# Single-residue changes in a minibinder against a flavodoxin family protein

The target was a flavodoxin family protein from uncultured Veillonella sp.

Target sequence: MSTIILYSSLTGNTKSVAEAMASVMPEGTPCVPVKEAPANLGDYDTVFLGFWVDRGTANKEATKLIETLTNKHIVFFATLGMYADSDHARESIEKASALLPNKESL

Starting binder sequence: MKKLEDKDSAEITLKELIDLIMSGEISFNSVVIKGNRARLVRYKSESRERINKELEEDGFKLFKHPAYISVF

Here is the predicted structure of the unmutated complex.
């Protein structure tokens, strides 16, 4: 099962989370910024996508990628600056997930 | 593996967290990660400050933003 980790990070917090997760993945698991996503992204079974929350949803760079993701398994991880409340975090992630092309199976 | 039943937080290893994510069977409210340590955290307004103080006392230097994970 092939996995890639992508992140869109403003101040380094999301990048740090992505790198921590990559450190316990199989050797060779790619962990790269969204801007450096490989051409074969669609070939991966699982995509981890990290973003920061901007005004209650994924940041703009991440949103553009989310709208194109059709991989079999998609995992979001998000960082928030103003809200630690789990309900607000879930709502923000749910708004981001609504952008996925194939969310009917959620 | 520990359940985050009615507790405000529970500690697992980062490897355990990833295994749970890859199985696709668990969604989390929030997670604080430091090195090989992960803390599953249930943030609510009335407990946020207490939880953060406990994390700092347990050696977690809080990220500027806690991480929240969801599987689709």
């Amino acid at each position: 099962m092939s996995t890639i980790i992508l992140y869109s990070s403003l101040t380094g917090n999301t990048k740090s989370v992505a790198e921590a997760m990559a450190s316990v993945m199989p050797e060779g698991t790619p962990c790269v910024p969204v801007k450096e996503a490989p051409a074969n992204l669609g070939d991966y079974d699982t995509v981890f996508l990290g973003f920061w929350v901007d005004r209650g949803t994924a940041n703009k760079e991440a949103t553009k990628l989310i709208e194109t993701l059709t991989n079999k398994h998609i995992v979001f991880f998000a960082t928030l600056g103003m809200y630690a409340d789990s309900d607000h975090a879930r709502e923000s992630i749910e708004k981001a997930s609504a952008l996925l092309p194939n969310k009917e199976s959620l | 593996m520990k359940k985050l039943e009615d507790k405000d937080s529970a500690e697992i290893t980062l490897k355990e967290l990833i295994d749970l994510i890859m199985s696709g069977e668990i969604s989390f409210n929030s997670v604080v990660i430091k090195g090989n340590r992960a803390r599953l955290v249930r943030y609510k307004s009335e407990s946020r400050e207490r939880i953060n103080k406990e994390l700092e006392e347990d050696g977690f230097k809080l990220f500027k933003h806690p991480a929240y994970i969801s599987v689709f």

All structures and all shifts in binding described here were computed predictions, and none was checked by experiment.

## p.Leu14Asn

The p.Leu14Asn mutant scored below the starting design, which remained the template. Leu14, in the binder's first helix, had rested against target Ala20 and Val24, whereas the mutant could not be placed reliably on the target. A polar amide was probably a poor match for this nonpolar patch.

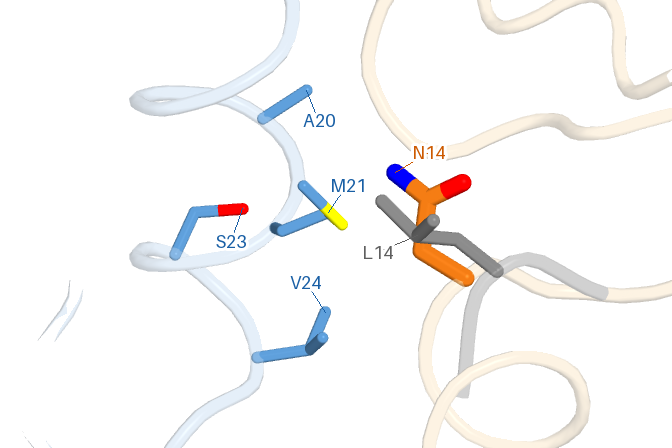
The p.Leu14Asn change near target Ala20, Met21, Ser23 and Val24, with the old side chain gray, the new one orange and target residues blue. Only one of the repeated predictions is pictured each time, with dashes for its possible hydrogen bonds; the discussion ignores those that don't recur across predictions.

## p.Tyr43Phe

The p.Tyr43Phe change brought a predicted loss and was dropped. Tyr43, in a binder loop, had lain against target Asp85 and hydrogen-bonded through the backbone with Ser86. With phenylalanine, the binding arrangement became uncertain. The hydroxyl may have suited these polar surroundings, although backbone bonds alone did not explain its value.

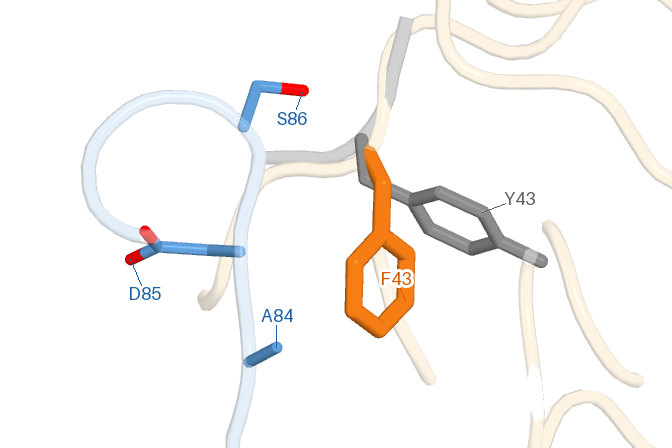
The p.Tyr43Phe change near target Ala84, Asp85 and Ser86.

## p.Pro66Ala

The p.Pro66Ala mutant scored far above the template and replaced it. In the binder's fourth strand, proline had only grazed target Ala78, Thr79 and Leu80, and alanine grazed the first two. Elsewhere, binder Leu62 gained contact with target Ala84, and binder Tyr68 bonded to the backbone of target Asp85. Binder Tyr43 traded its hydrogen bonds with target Ser86 for packing, and binder His65 left target Leu80. Proline restricts the backbone and lacks an amide hydrogen, so its removal plausibly let the strand settle better against the target.

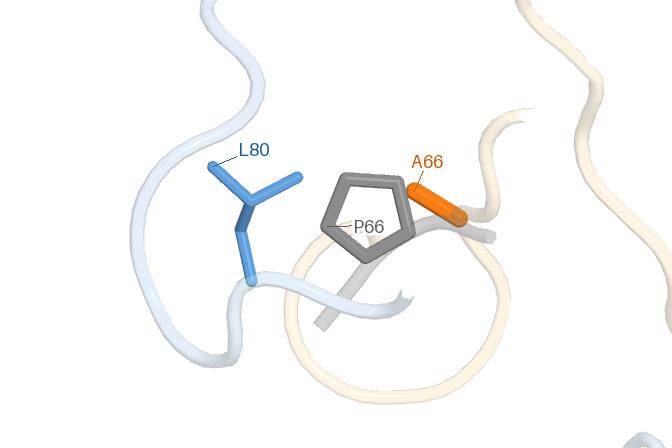
The p.Pro66Ala change beside target Leu80.

## p.Asp58Glu

With p.Asp58Glu the mutant scored level with the template, which was retained. Neither acidic side chain, in the binder's second helix, touched the target consistently. Binder Leu62 lost contact with target Ala84 at no evident cost.

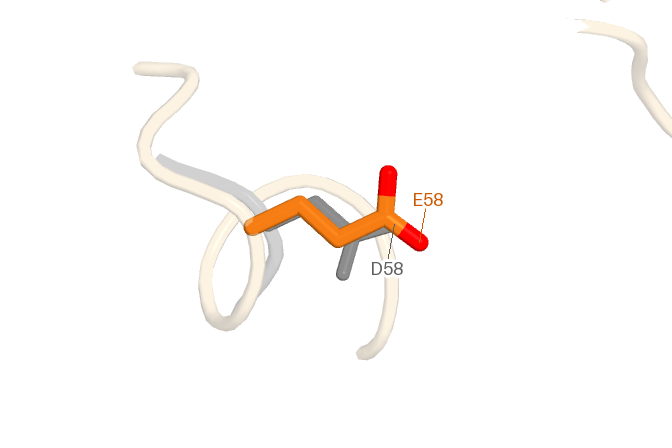
The p.Asp58Glu change, with no target residue near enough to be drawn.

## p.Gly35Leu

A large predicted loss followed p.Gly35Leu, and the change was discarded. Gly35, in a binder loop, had only brushed target Ala20, yet the leucine mutant yielded no dependable complex. The loop may have needed glycine's conformational freedom, or lacked room for a bulky side chain.

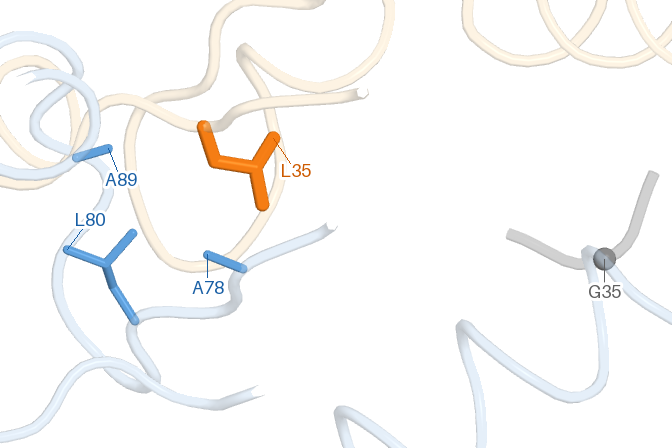
The p.Gly35Leu mutant laid onto the earlier design's pose, with target Ala78, Leu80 and Ala89.

## p.Phe72Tyr

The p.Phe72Tyr change gave a predicted gain and joined p.Pro66Ala in the template. At the end of the binder's fourth strand, tyrosine kept the backbone hydrogen bond with target Ile74 and the packing against Phe76, Ser97 and Leu100, but no longer packed against Ile74 or Lys103. New contacts joined binder Ile18 to target Phe48, binder Arg48 to target Asp85, and binder Tyr68 to target Ile93, while binder Leu62 left target Ala84. The hydroxyl formed no identified bond, so the gain may have reflected these wider adjustments or a polar tip suiting a partly polar site.

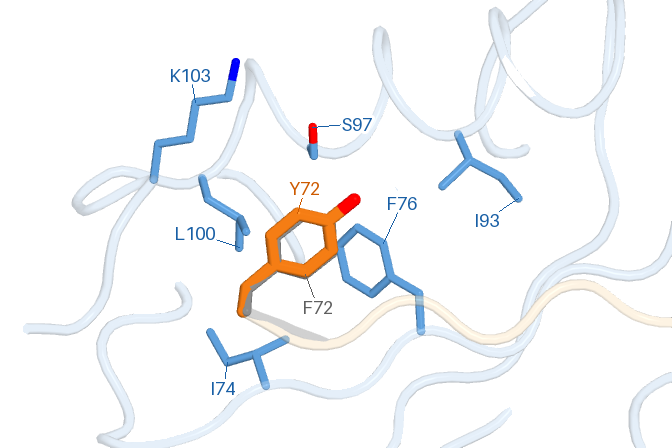
The p.Phe72Tyr change among target Ile74, Phe76, Ile93, Ser97, Leu100 and Lys103.

## p.His65Asn

The p.His65Asn mutant scored below the template and was set aside. In the starting design, this binder loop histidine had hydrogen-bonded to target Asn13 and Gly81, but in the current template it had no stable target contact, and neither did asparagine. The contacts therefore left the loss unexplained.

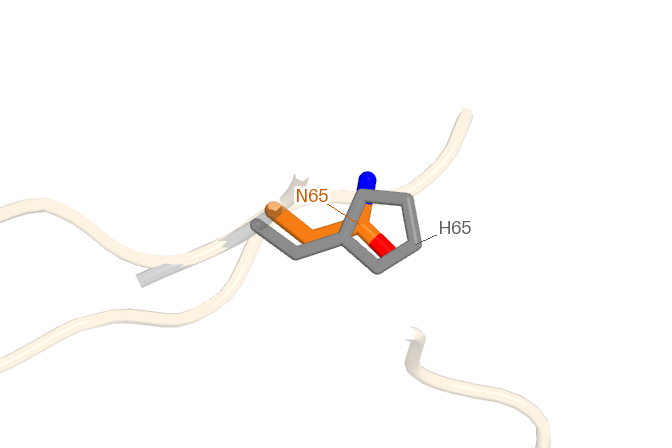
The p.His65Asn change, with no target residue within drawing range.

## p.Leu62Val

The p.Leu62Val change produced a large predicted loss and was not kept. Leucine had reached from a binder loop to target Tyr83, and valine, probably too short, made no lasting contact. Binder Ile18, Tyr68 and Ile69 also lost their packing on target Phe48, Ile93 and Phe77, respectively. New contacts from binder Phe28 to target Ala89 and binder Tyr72 to target Ile93 did not compensate.

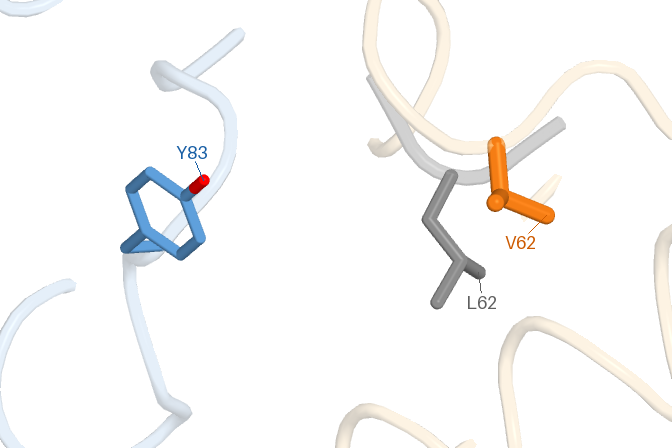
The p.Leu62Val change beside target Tyr83.

## p.Tyr72Gln

The p.Tyr72Gln mutant scored about the same as the template, so tyrosine stayed. Glutamine preserved the backbone bond with target Ile74, packed against Ile74, Phe76 and Leu100, and hydrogen-bonded to Ser97 where tyrosine had packed against it. An aromatic ring thus appeared dispensable. Both residues combine a packing surface with a polar tip, which phenylalanine lacks.

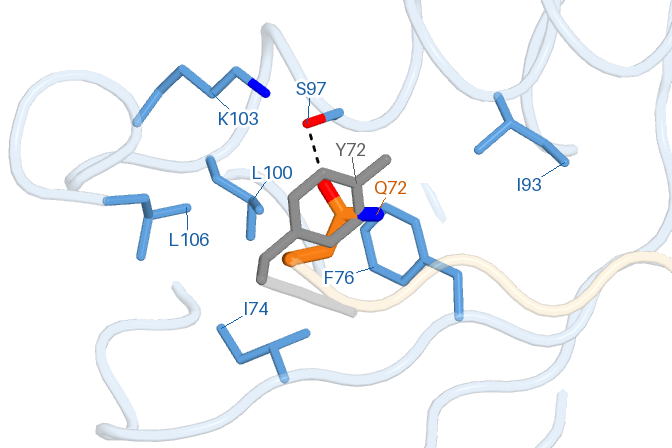
The p.Tyr72Gln change among target Ile74, Phe76, Ile93, Ser97, Leu100, Lys103 and Leu106.

## p.Ala67Val

Neither a gain nor a loss was predicted for p.Ala67Val, and the template stood. Alanine, in the binder's fourth strand, had made only glancing contact with target Ala78 and Thr79, whereas valine packed against target Val17 and Phe77. Binder Tyr68 exchanged target Leu80 for Arg90, which binder Phe28 no longer touched. These shifts may have offset the added hydrophobic contact.

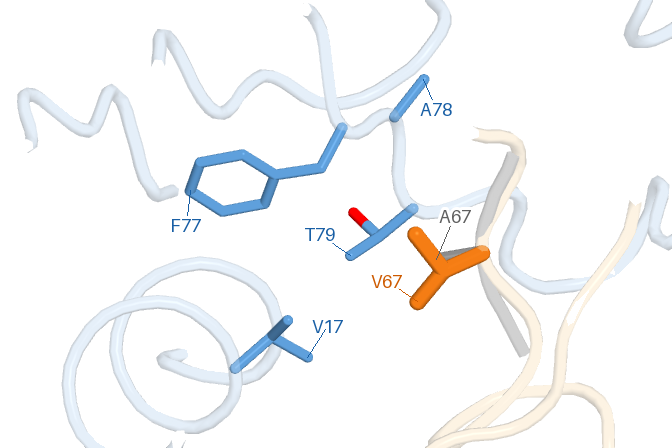
The p.Ala67Val change near target Val17, Phe77, Ala78 and Thr79.

## p.Tyr68Arg

The p.Tyr68Arg mutant scored far below the template and was abandoned. Arginine kept the fourth strand's backbone bond with target Ala78 and still lay against Leu80, Ala89 and Ile93, but it bonded to the backbone of target Ala84 instead of Asp85 and Ser86. Binder Ile18 lost target Phe48 and binder Arg48 lost target Asp85, although binder Tyr72 gained target Ile93. A flexible, charged chain probably filled this largely hydrophobic site less well than a flat ring.

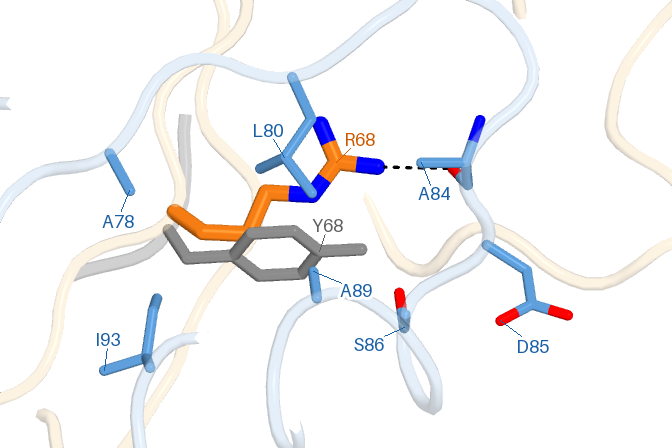
The p.Tyr68Arg change among target Ala78, Leu80, Ala84, Asp85, Ser86, Ala89 and Ile93.

## p.Glu56Phe

For p.Glu56Phe the predicted loss was large, and the template was unchanged. Glutamate, in the binder's second helix, had skimmed target Tyr83, and phenylalanine found no regular partner. Again the contacts of binder Ile18 with target Phe48 and binder Arg48 with target Asp85 disappeared, while binder Tyr72 reached target Ile93. The ring may have disturbed the helix's placement, but the local contacts did not account for so large an effect.

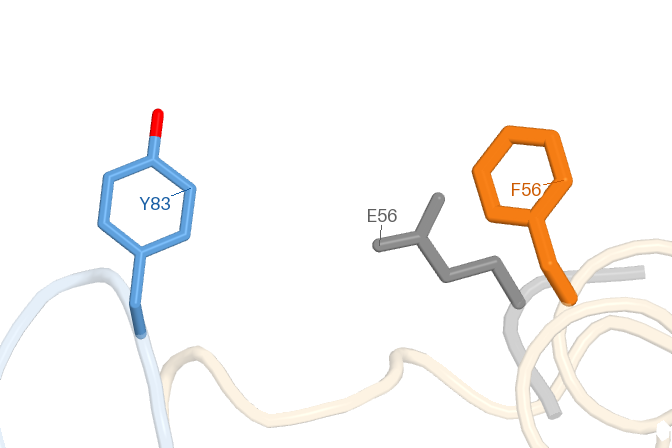
The p.Glu56Phe change near target Tyr83.

## p.Phe28Asn

The p.Phe28Asn mutant scored on a par with the template and was not adopted. Phenylalanine, in the binder's second strand, had covered target Arg90 and Ile93, and asparagine engaged neither. Binder Tyr68 gained target Arg90 while leaving Leu80, and binder Ser70 gained target Ile93, possibly making up for the missing ring.

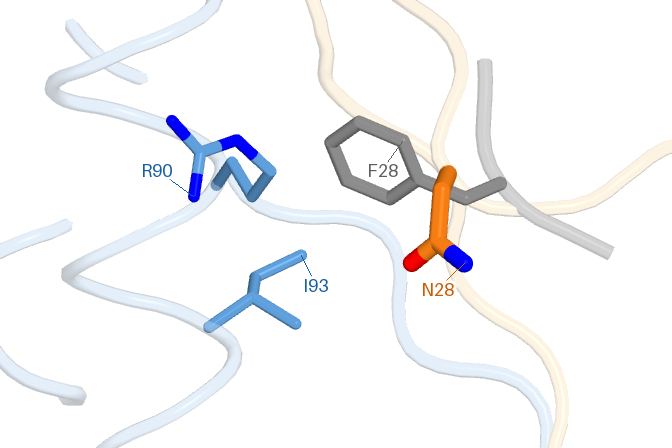
The p.Phe28Asn change near target Arg90 and Ile93.

## p.Asn52Ser

The p.Asn52Ser change scored far below the template and was not carried forward. Asparagine, in the binder's second helix, had packed against target Tyr83, a contact that the smaller serine did not sustain. Binder Ile18 also lost target Phe48. As at binder position 62, shortening a side chain next to target Tyr83 appeared costly.

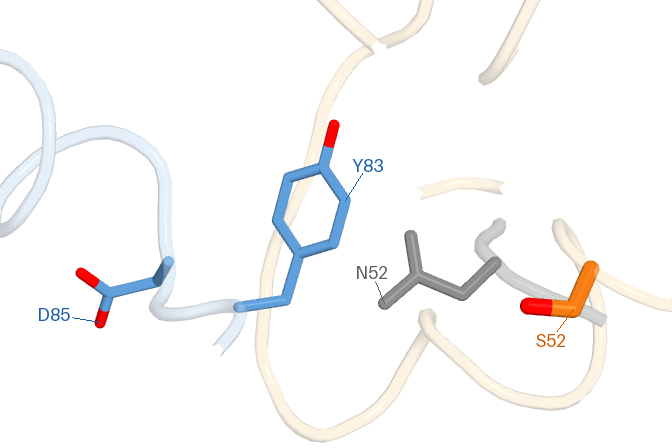
The p.Asn52Ser change near target Tyr83 and Asp85.

## p.Lys64Met

A large loss was predicted for p.Lys64Met, so lysine was retained. From its binder loop, lysine had lightly touched target Asn13, and methionine touched Asn13 and Val17 just as lightly. Binder Ile18 lost target Phe48. Removing the charge may have mattered, but the contacts offered no clear explanation.

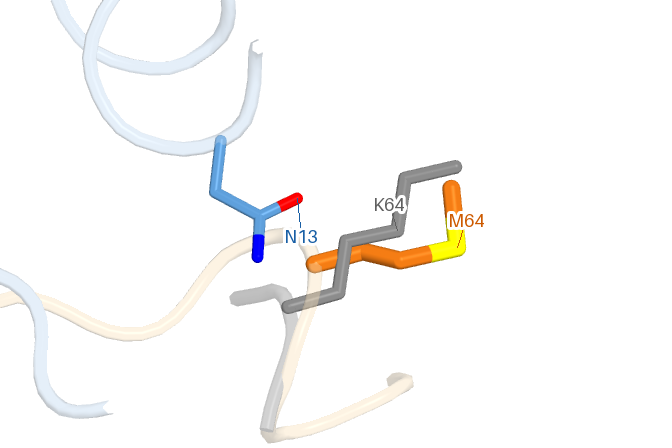
The p.Lys64Met change beside target Asn13.

## p.Leu14Met

The p.Leu14Met mutant scored much like the template, which kept its leucine. Methionine maintained the first helix's contacts with target Ala20 and Val24 and added Met21, while binder Phe28 lost target Arg90 and binder Tyr68 lost target Leu80. Together with the asparagine result, this suggested that the position needed a nonpolar side chain but tolerated different shapes.

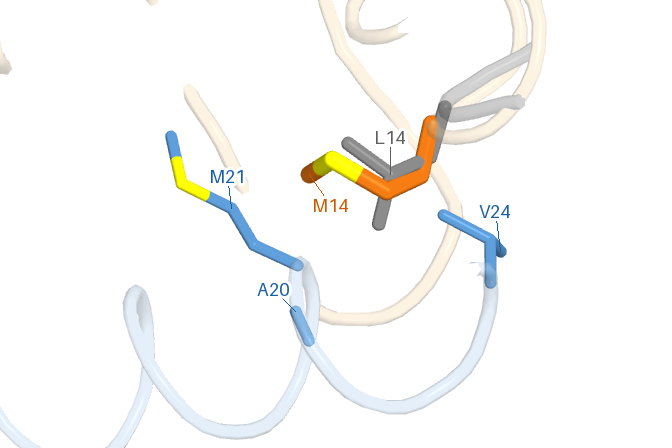
The p.Leu14Met change near target Ala20, Met21 and Val24.

## Final design and the target's preferences

The best design carried p.Pro66Ala and p.Phe72Tyr. It scored far above the starting design, and its interface was predicted with confidence.

Final binder sequence: MKKLEDKDSAEITLKELIDLIMSGEISFNSVVIKGNRARLVRYKSESRERINKELEEDGFKLFKHAAYISVY

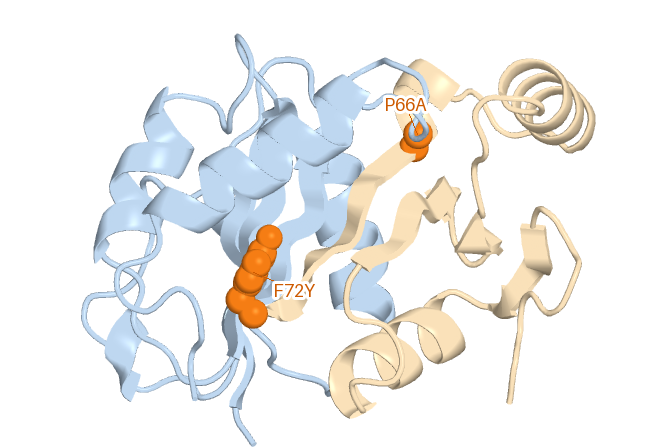
The final complex, with the target pale blue, the binder pale orange and the side chains that differ from the start shown as orange spheres.

The predictions favored a binder strand paired with the target's strand, with backbone bonds from binder positions 68, 70 and 72 to target Ala78, Phe76 and Ile74. Along it, they preferred alanine to proline at 66, tyrosine to arginine at 68, and a polar-tipped residue, tyrosine or glutamine, at 72. Binder Ile69 and Val71 supplied nonpolar contacts with target Phe77 and Val75.

The binder's first helix presented a hydrophobic face, with leucine or methionine favored at 14. Binder Ile18, Ile21 and Met22, which were not varied, all met target Phe48, and the Ile18 contact vanished in several of the mutants with large predicted losses. Target Tyr83 appeared to need side chains long enough to reach it, as binder Asn52 and Leu62 were, and binder Arg48 formed a salt bridge with target Asp85.

Besides shortening the partners of target Tyr83, the predictions disfavored asparagine at binder position 14, bulky hydrophobic replacements for binder Gly35 and Glu56, and the changes tried at binder Tyr43, Lys64 and His65. Binder positions 28, 58 and 67 tolerated their changes, and extra contacts alone did not guarantee a predicted gain.